Scientist: The binder covers a largely hydrophobic surface formed by two helical stretches and nearby loops of a STAS domain-containing protein from Streptomyces.

This is the target: MPPLYTDALLRIWHTADPPGLRLAGQVDMTNQSALMHHLLAVDAPPDDITLDLTEVTFFSFASLHALAAFAQALGPVQRLILHTRTPVIADMLLACGWNRPELPLTLLEEIPDD

This is the starting antibody Fv: VH: EVQLVESGGGLVQPGRSLTLSCGASGFTFSKYFMHWVRQAPGKGLEWVSGIFQGGYYKGYADSVKGRFIISRDNAKNSLYLHMRSLTAEDTALYYCAKIEFSFDSADFKIDYWGQGTLVTVSS VL: QSVLTQPPSVSAAPGQKVAISCSGSTSNIGLFAVSWYQQFPGTAPKLLLYDNNKRPSGIPDRFSGSKSGTSATLGITGLQTGDEAVYFCSTLDDSTNRLLFGGGTKLTVL

The predicted pose of the binder on its target:
């Protein structure tokens, strides 16, 4: 289980089922290009791409914008699925206007009861 | 007409707590970010804290993190700043600020400011 | 270390022009639009420019803005004594998601 990418802030792993990536740490402009590089390399068609954010502690606005742009460039049958355990990403998407129904981006929230 | 009215400021001793309120009217409060920005006497503007529409994404300046808690009640059109462990460095005029932000245009502005509520921390 | 740097003061005679600089970094001015605020003594700040160079209703066109790379500039032409104020730049910082203000520039019109 070695990561595809590691820096001082972020680690990225490949995931196969569902196809996508798992992230741990902080995402900002210093590692945004690496994230996009590995997202583009995900071999998922015709399946959706899942980005597991459950171990992400910080997500910058510019990096979230890059994810939304990536989603908008997906083909007509694919979606980007963001898996989270807090309502924070939903609040950020709402604030940014990136929760629009025409954007092929889906938020999967697993909010703990406690 | 958009109005932001801060209240709850006053003279407090160091180490005490204080809660500021901002009442909002003239716009749909639940659709907008809200911020607290402060200005010490004779000094510049310092962003203190911000809160997104849902009340889950919150940000704090390093100088207040762990001591201040921002919150909002969208049903009451109200923004709050709960301040604990106050020090003399917290003495300032505290402004409530309405934010308009669009990632599509990379546009970010404070289009309306309240008149501020003064907090003085002195023994 | 995301800081917006402004000169502490500038001055010029009535009718002349000034430029007020705001220096930032790739994580702030390099990514996000810049706003400018005008503050007269004893009053709240007010929005002067947004989206780098756009004026809200009621702001005359002798106030202008530009951005290049990691720096922004507020230009004021046809200076009037009523322009004496403190001017602040502001933008978002991507490394922290925080709102930044410059230290402010006091404009004196002599």
């Amino acid at each position: 289980m070695p990561p595809l990418y590691t820096d001082a802030l972020l680690r990225i792993w490949h995931t196969a089922d569902p196809p996508g990536l798992r992230l741990a740490g902080q995402v900002d402009m210093t590692n945004q290009s690496a994230l996009m590089h590995h997202l583009l390399a995900v071999d998922a068609p015709p399946d959706d791409i899942t980005l597991d954010l459950t171990e992400v502690t910080f997500f910058s606005f510019a990096s979230l914008h890059a994810l939304a742009a990536f989603a908008q460039a997906l083909g007509p049958v694919q979606r980007l699925i963001l898996h989270t355990r807090t309502p924070v990403i939903a609040d950020m998407l709402l604030a940014c206007g990136w929760n629009r129904p025409e954007l092929p981006l889906t938020l999967l929230e697993e909010i703990p009861d406690d | 007409e958009v109005q932001l009215v801060e209240s709850g400021g006053g003279l407090v001793q160091p180490g005490r707590s204080l809660t500021l309120s901002c009442g909002a009217s003239g716009f749909t409060f639940s659709k907008y970010f809200m911020h607290w920005v402060r200005q010490a006497p004779g000094k510049g503007l310092e962003w203190v804290s911000g809160i997104f529409q849902g009340g889950y994404y919150k940000g704090y300046a390093d100088s207040v993190k762990g001591r201040f808690i921002i919150s909002r009640d969208n049903a009451k059109n109200s923004l709050y700043l709960h301040m604990r462990s106050l020090t003399a460095e917290d003495t300032a005029l505290y402004y409530c600020a309405k934010i308009e932000f669009s990632f599509d245009s990379a546009d970010f502005k404070i289009d309306y400011w309240g008149q501020g509520t003064l907090v003085t921390v002195s023994s | 270390q995301s800081v917006l740097t402004q000169p502490p003061s500038v001055s010029a005679a009535p009718g002349q022009k000034v430029a007020i600089s705001c220096s930032g970094s790739t994580s702030n001015i390099g990514l996000f639009a810049v706003s400018w605020y005008q503050q007269f003594p004893g009053t709240a700040p007010k929005l002067l420019l947004y989206d780098n160079n756009k004026r809200p209703s009621g702001i005359p066109d002798r106030f202008s803005g530009s951005k290049s790379g990691t720096s922004a500039t507020l230009g004021i032409t046809g200076l009037q004594t009523g322009d004496e104020a403190v001017y602040f730049c502001s933008t978002l910082d991507d490394s922290t998601n925080r709102l930044l203000f410059g230290g402010g520039t006091k404009l004196t019109v002599l």

Colleague: The structures and binding outcomes here all come from computation, not measurement. Binder residues are marked heavy or light and numbered sequentially along each chain.

Scientist: The first trial is heavy Gly54Arg/Ile110Val. Glycine's backbone hydrogen-bonds to target Asp91, while isoleucine has no stable contact. What happens?

Colleague: Predicted binding is about the same, so the start remains the parent. Arginine keeps the bond and reaches target Leu94, apparently adding little.

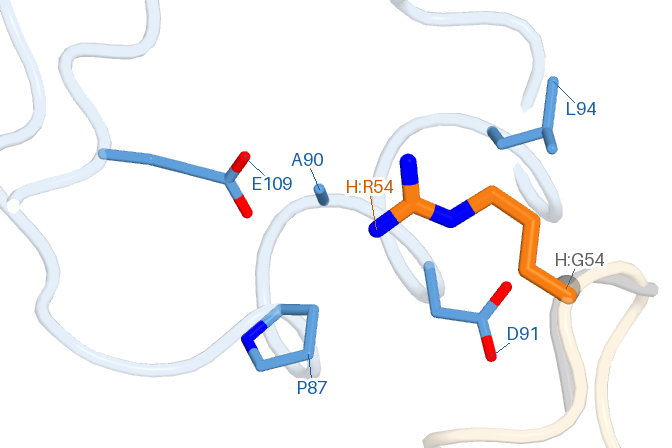
Heavy Gly54Arg near target Asp91, Leu94 and Glu109, with the old residue gray, the new orange and the target blue. The close-ups each come from a single predicted structure, whose polar contacts are dashed; the text follows the consensus of the predictions, so the two can differ.

Scientist: What about heavy Gln53Tyr/Gly54Leu, replacing that glycine and a glutamine resting against target Ala95?

Colleague: The pair is predicted to be harmless, and the parent stays. Both new residues touch target Leu94 and bond to Asp91 through their backbones, so extra bulk here seems merely tolerated.

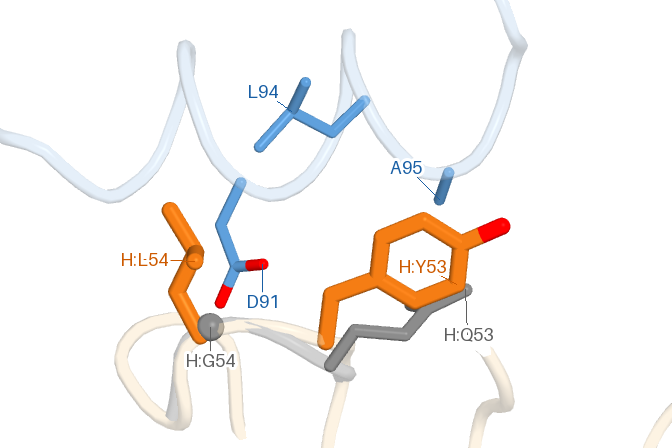
Heavy Gln53Tyr/Gly54Leu beside target Asp91, Leu94 and Ala95.

Scientist: And heavy Gly54Asn/Phe101Ile with light Phe32Tyr? Besides glycine's bond, heavy Phe101 grazes target Ala95, and light Phe32 covers target Phe61 and Ala62.

Colleague: This is predicted to diminish binding and is dropped. Isoleucine meets target Phe61 and tyrosine bonds to Ala62's backbone, but the binder shifts, and heavy positions 54 and 55 lose their bonds to target Asp91. That may be the cost, though no single swap can be blamed.

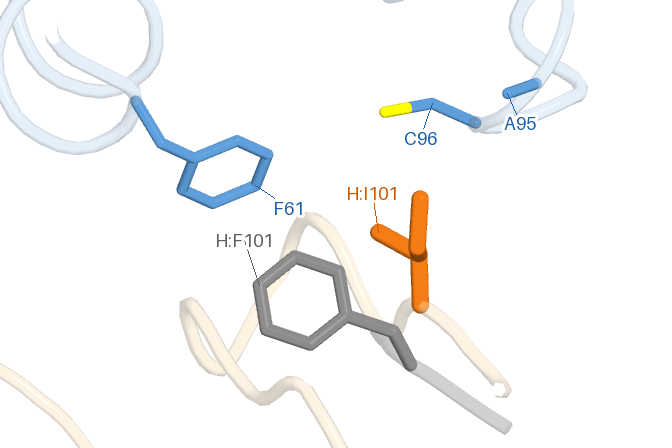
Heavy Phe101Ile with target Phe61, Ala95 and Cys96.

Scientist: How does heavy Asp104Asn with light Ser95Asn fare? Aspartate has no lasting contact, and serine skims target Phe58.

Colleague: It is predicted to be harmful, so the parent stands. Light Asn95 only brushes target Asp28, Met29 and Phe58, and heavy Asn104 finds no partner. The contacts don't explain the decline.

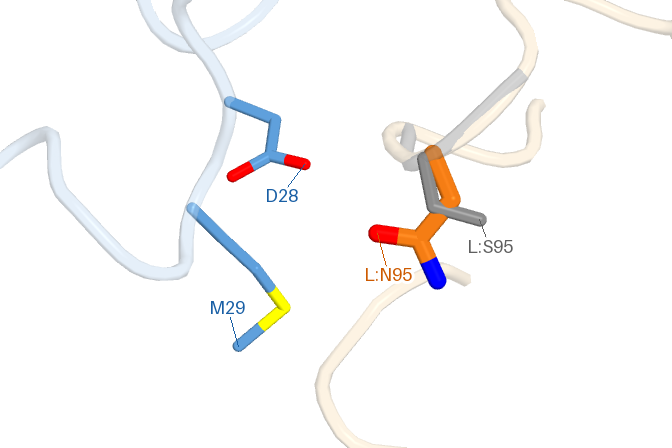
Light Ser95Asn near target Asp28 and Met29.

Scientist: And heavy Asp104Ser with light Ser27Trp, where the old serine just reaches target Met29?

Colleague: The prediction is essentially unchanged, and neither is kept. Tryptophan lies across target Asp28, Met29 and Thr30, suggesting that more coverage of this loop offers little.

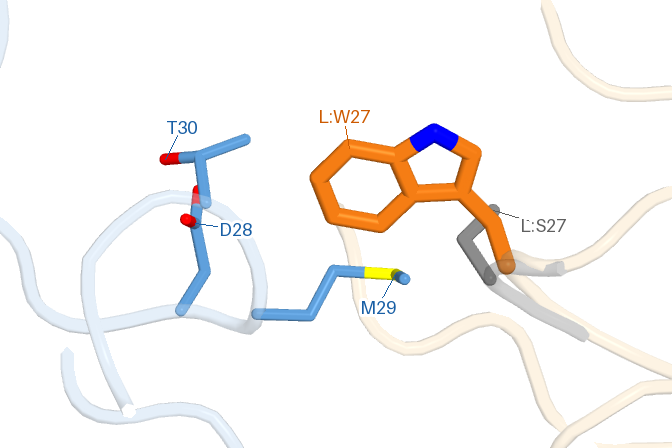
Light Ser27Trp beside target Asp28, Met29 and Thr30.

Scientist: What does heavy Gly54Arg/Ala106Leu do? Glycine has its bond to target Asp91, and alanine makes no regular contact.

Colleague: It is predicted to boost binding and becomes the parent. Arginine keeps the bond, touches target Leu94 and forms a salt bridge with Glu109. Leucine meets target His65, while its loop neighbours gain contacts with target Phe61, Leu64 and His65. Since arginine brought no gain alongside heavy Ile110Val, leucine may be seating the loop, though the swaps could cooperate.

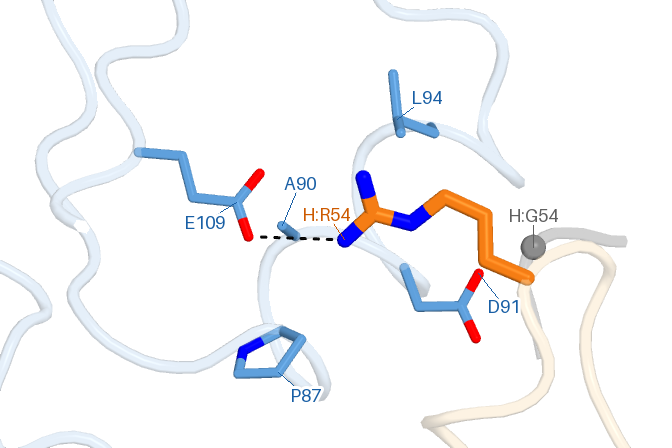
Heavy Gly54Arg with target Asp91, Leu94 and Glu109.

Scientist: And heavy Tyr56Ile/Tyr57Phe? Both tyrosine backbones bond to target Asp91; the first residue also touches target Pro87, the second Val88 and Met92.

Colleague: These are predicted to be harmless but aren't retained. Isoleucine still touches target Pro87 but loses its bond, while phenylalanine keeps its bond and the Val88 contact. Neither hydroxyl appears essential.

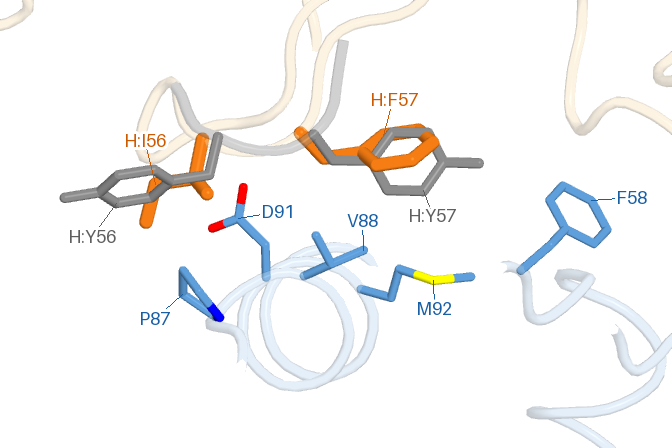
Heavy Tyr56Ile/Tyr57Phe near target Pro87, Val88, Asp91 and Met92.

Scientist: What of heavy Gln53Pro with light Phe32Tyr? In this parent, glutamine contacts target Ala95, and phenylalanine contacts target Phe61.

Colleague: Together they are predicted to be helpful, and both carry forward. Proline retains the Ala95 contact, and tyrosine adds a hydrogen bond to target Ala62's backbone, although light Asp94 loses its own. Heavy Phe33 and Leu106 close around target Phe61. Proline may stiffen its loop while tyrosine improves the fit, but their effects aren't separated.

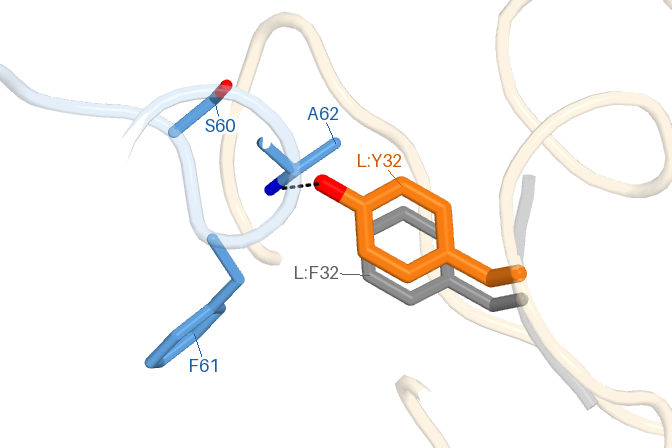
Light Phe32Tyr beside target Ser60, Phe61 and Ala62.

Scientist: Heavy Arg54Tyr with light Tyr32Arg changes the residues that meet target Glu109 and Ala62. What follows?

Colleague: This trial is predicted to diminish binding sharply, so the parent stays. Heavy Tyr54 touches target Ala90, Asp91 and Leu94 but cannot form a salt bridge. Light Arg32 hardly reaches target Phe61 or Ala62, and heavy Phe33 and Phe101 also leave Phe61. Both lost charge pairing and looser packing could contribute.

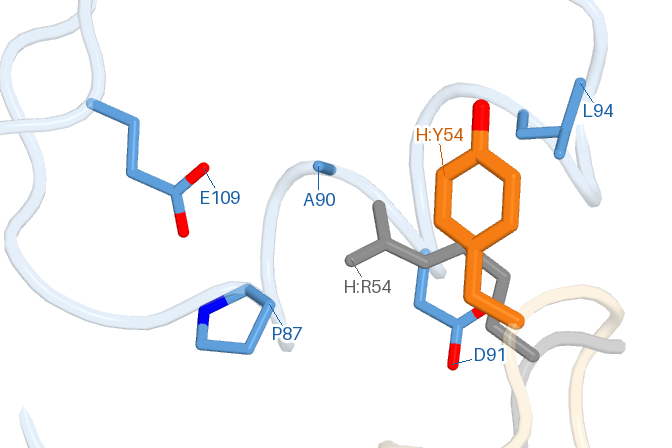
Heavy Arg54Tyr with target Ala90, Asp91, Leu94 and Glu109.

Scientist: And heavy Tyr56Phe with light Leu92Phe? Tyrosine lies against target Pro87, Val88 and Asp91, and leucine against target Phe61.

Colleague: The combination is predicted to be harmful and is discarded. Both replacements keep those contacts, but other residues lose contacts with target Phe61, Ala62 and Ala95. Because heavy position 56 tolerates isoleucine, crowding at light position 92 seems the likelier cause.

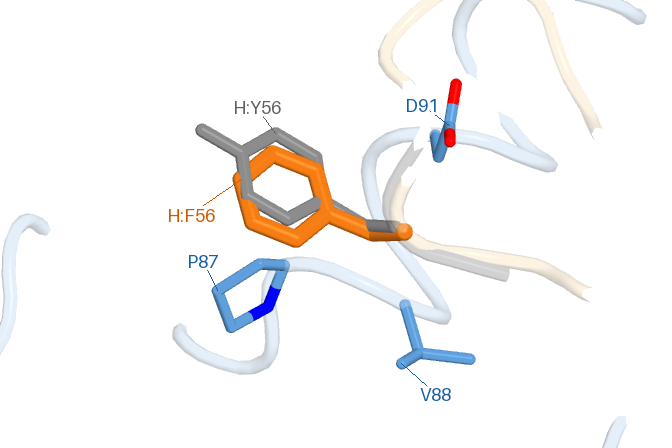
Heavy Tyr56Phe near target Pro87, Val88 and Asp91.

Scientist: How about heavy Phe52Tyr/Tyr56Ile/Phe103Leu? Alongside that same tyrosine, heavy Phe52 touches target Phe61, Asp91 and Met92, and heavy Phe103 spans target Leu64, His65, Ala68 and Cys96.

Colleague: Predicted binding holds level, as does the parent. Heavy Tyr52 loses target Phe61, heavy Ile56 retains only Pro87, and heavy Leu103 trades Ala68 for Trp98. A new salt bridge from heavy Arg54 to target Asp91 may offset the losses.

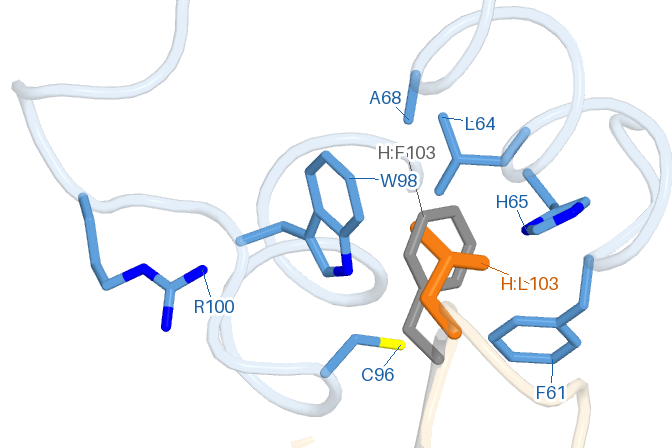
Heavy Phe103Leu with target Leu64, His65, Ala68, Cys96 and Trp98.

Scientist: And just heavy Phe52Tyr/Phe103Leu, starting from those same contacts?

Colleague: It too is predicted to be harmless, without displacing the parent. Tyrosine keeps the old contacts and adds target Val88, and the Asp91 salt bridge reappears. Leucine touches only target Trp98, so gains and losses may cancel.

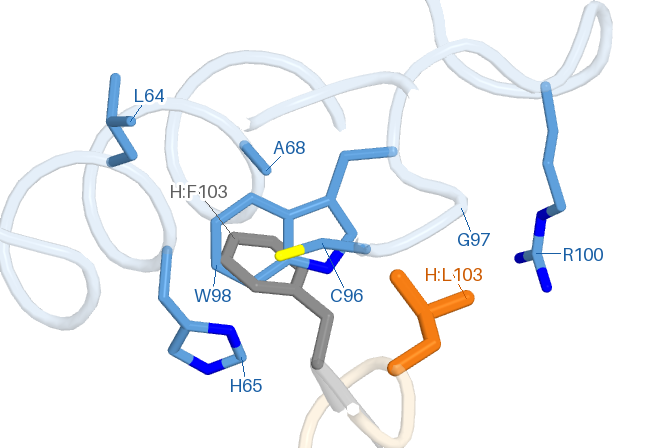
Heavy Phe103Leu near target Leu64, His65, Cys96 and Trp98.

Scientist: What about heavy Phe52Tyr/Tyr57Asn with light Asp93Glu? Heavy Phe52 sits as before, heavy Tyr57 touches target Val88 and Met92 and bonds to Asp91, and light Asp93 has no consistent contact.

Colleague: These swaps are predicted to boost binding, giving a new parent. Heavy Tyr52 preserves its predecessor's contacts, heavy Asn57 adds a hydrogen bond to target Val88's backbone, and heavy Arg54 pairs with both target Asp91 and Glu109. Light Glu93 remains unengaged. The richer polar network may help, but the Asp91 bridge also appears in neutral trials, and no swap is isolated.

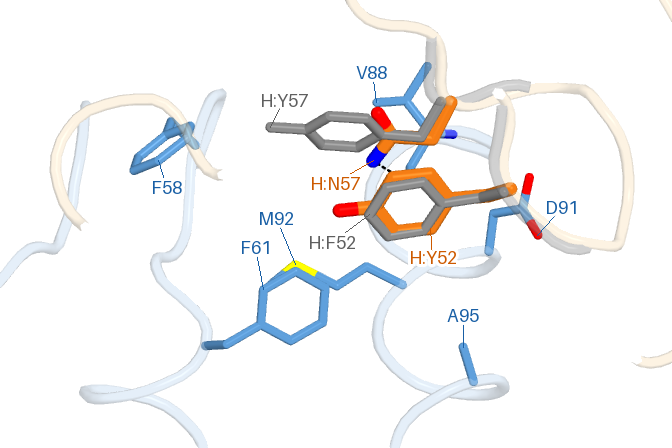
Heavy Phe52Tyr/Tyr57Asn beside target Phe61, Val88, Asp91 and Met92.

Scientist: And heavy Asn57Met with light Leu31Ile? Asparagine bonds to target Val88 and Asp91, and leucine rests on target Met29.

Colleague: Little change is predicted, so neither is adopted. Isoleucine keeps the Met29 contact. Methionine touches target Val88 without either bond, and the Glu109 salt bridge disappears, suggesting those interactions are dispensable here.

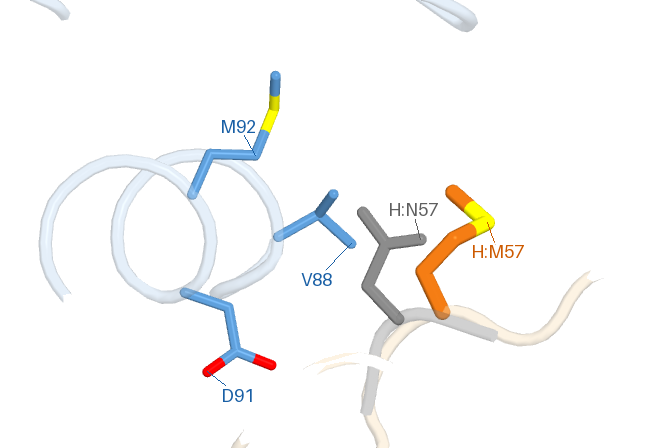
Heavy Asn57Met with target Val88, Asp91 and Met92.

Scientist: Which design is best overall?

Colleague: The one carrying heavy Phe52Tyr/Gln53Pro/Gly54Arg/Tyr57Asn/Ala106Leu and light Phe32Tyr/Asp93Glu. This set is predicted to boost binding greatly over the start, with a confidently modelled interface.

Its sequence is: VH: EVQLVESGGGLVQPGRSLTLSCGASGFTFSKYFMHWVRQAPGKGLEWVSGIYPRGYNKGYADSVKGRFIISRDNAKNSLYLHMRSLTAEDTALYYCAKIEFSFDSLDFKIDYWGQGTLVTVSS VL: QSVLTQPPSVSAAPGQKVAISCSGSTSNIGLYAVSWYQQFPGTAPKLLLYDNNKRPSGIPDRFSGSKSGTSATLGITGLQTGDEAVYFCSTLEDSTNRLLFGGGTKLTVL

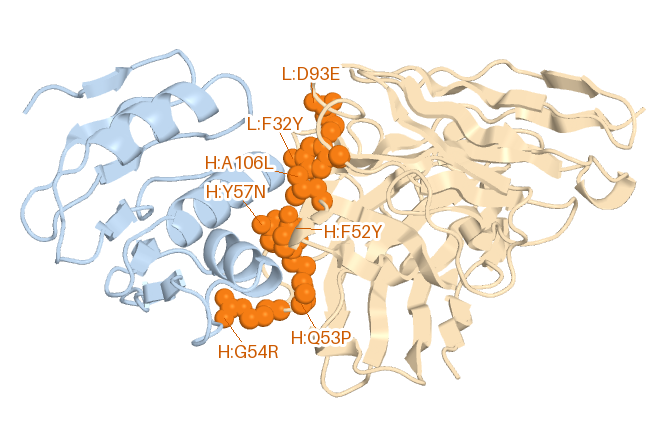
The final complex, with the target pale blue, the binder pale orange and side chains that differ from the start as orange spheres.

Scientist: So what does this target want from a binder?

Colleague: The predictions favor enclosing target Phe61 with aromatic and aliphatic side chains: heavy Phe33, Tyr52, Phe101, Leu106 and Phe108, plus light Tyr32 and Leu92. Hydrophobic residues at heavy 103 and 106 extend that cover to target His65, while polar light Asp94 and Asn97 hydrogen-bond to the adjoining loops.

They also favor backbone bonds from heavy positions 54 to 57 to target Asp91, with arginine at heavy 54 facing the acidic residues. Proline at heavy 53 fits this arrangement, and heavy 56 and 57 accept varied side chains.

They disfavor combinations that pull this loop off target Asp91, enlarge light Leu92, or give up heavy Arg54 and light Tyr32 together. Simply adding bulk at the edges brings no predicted gain.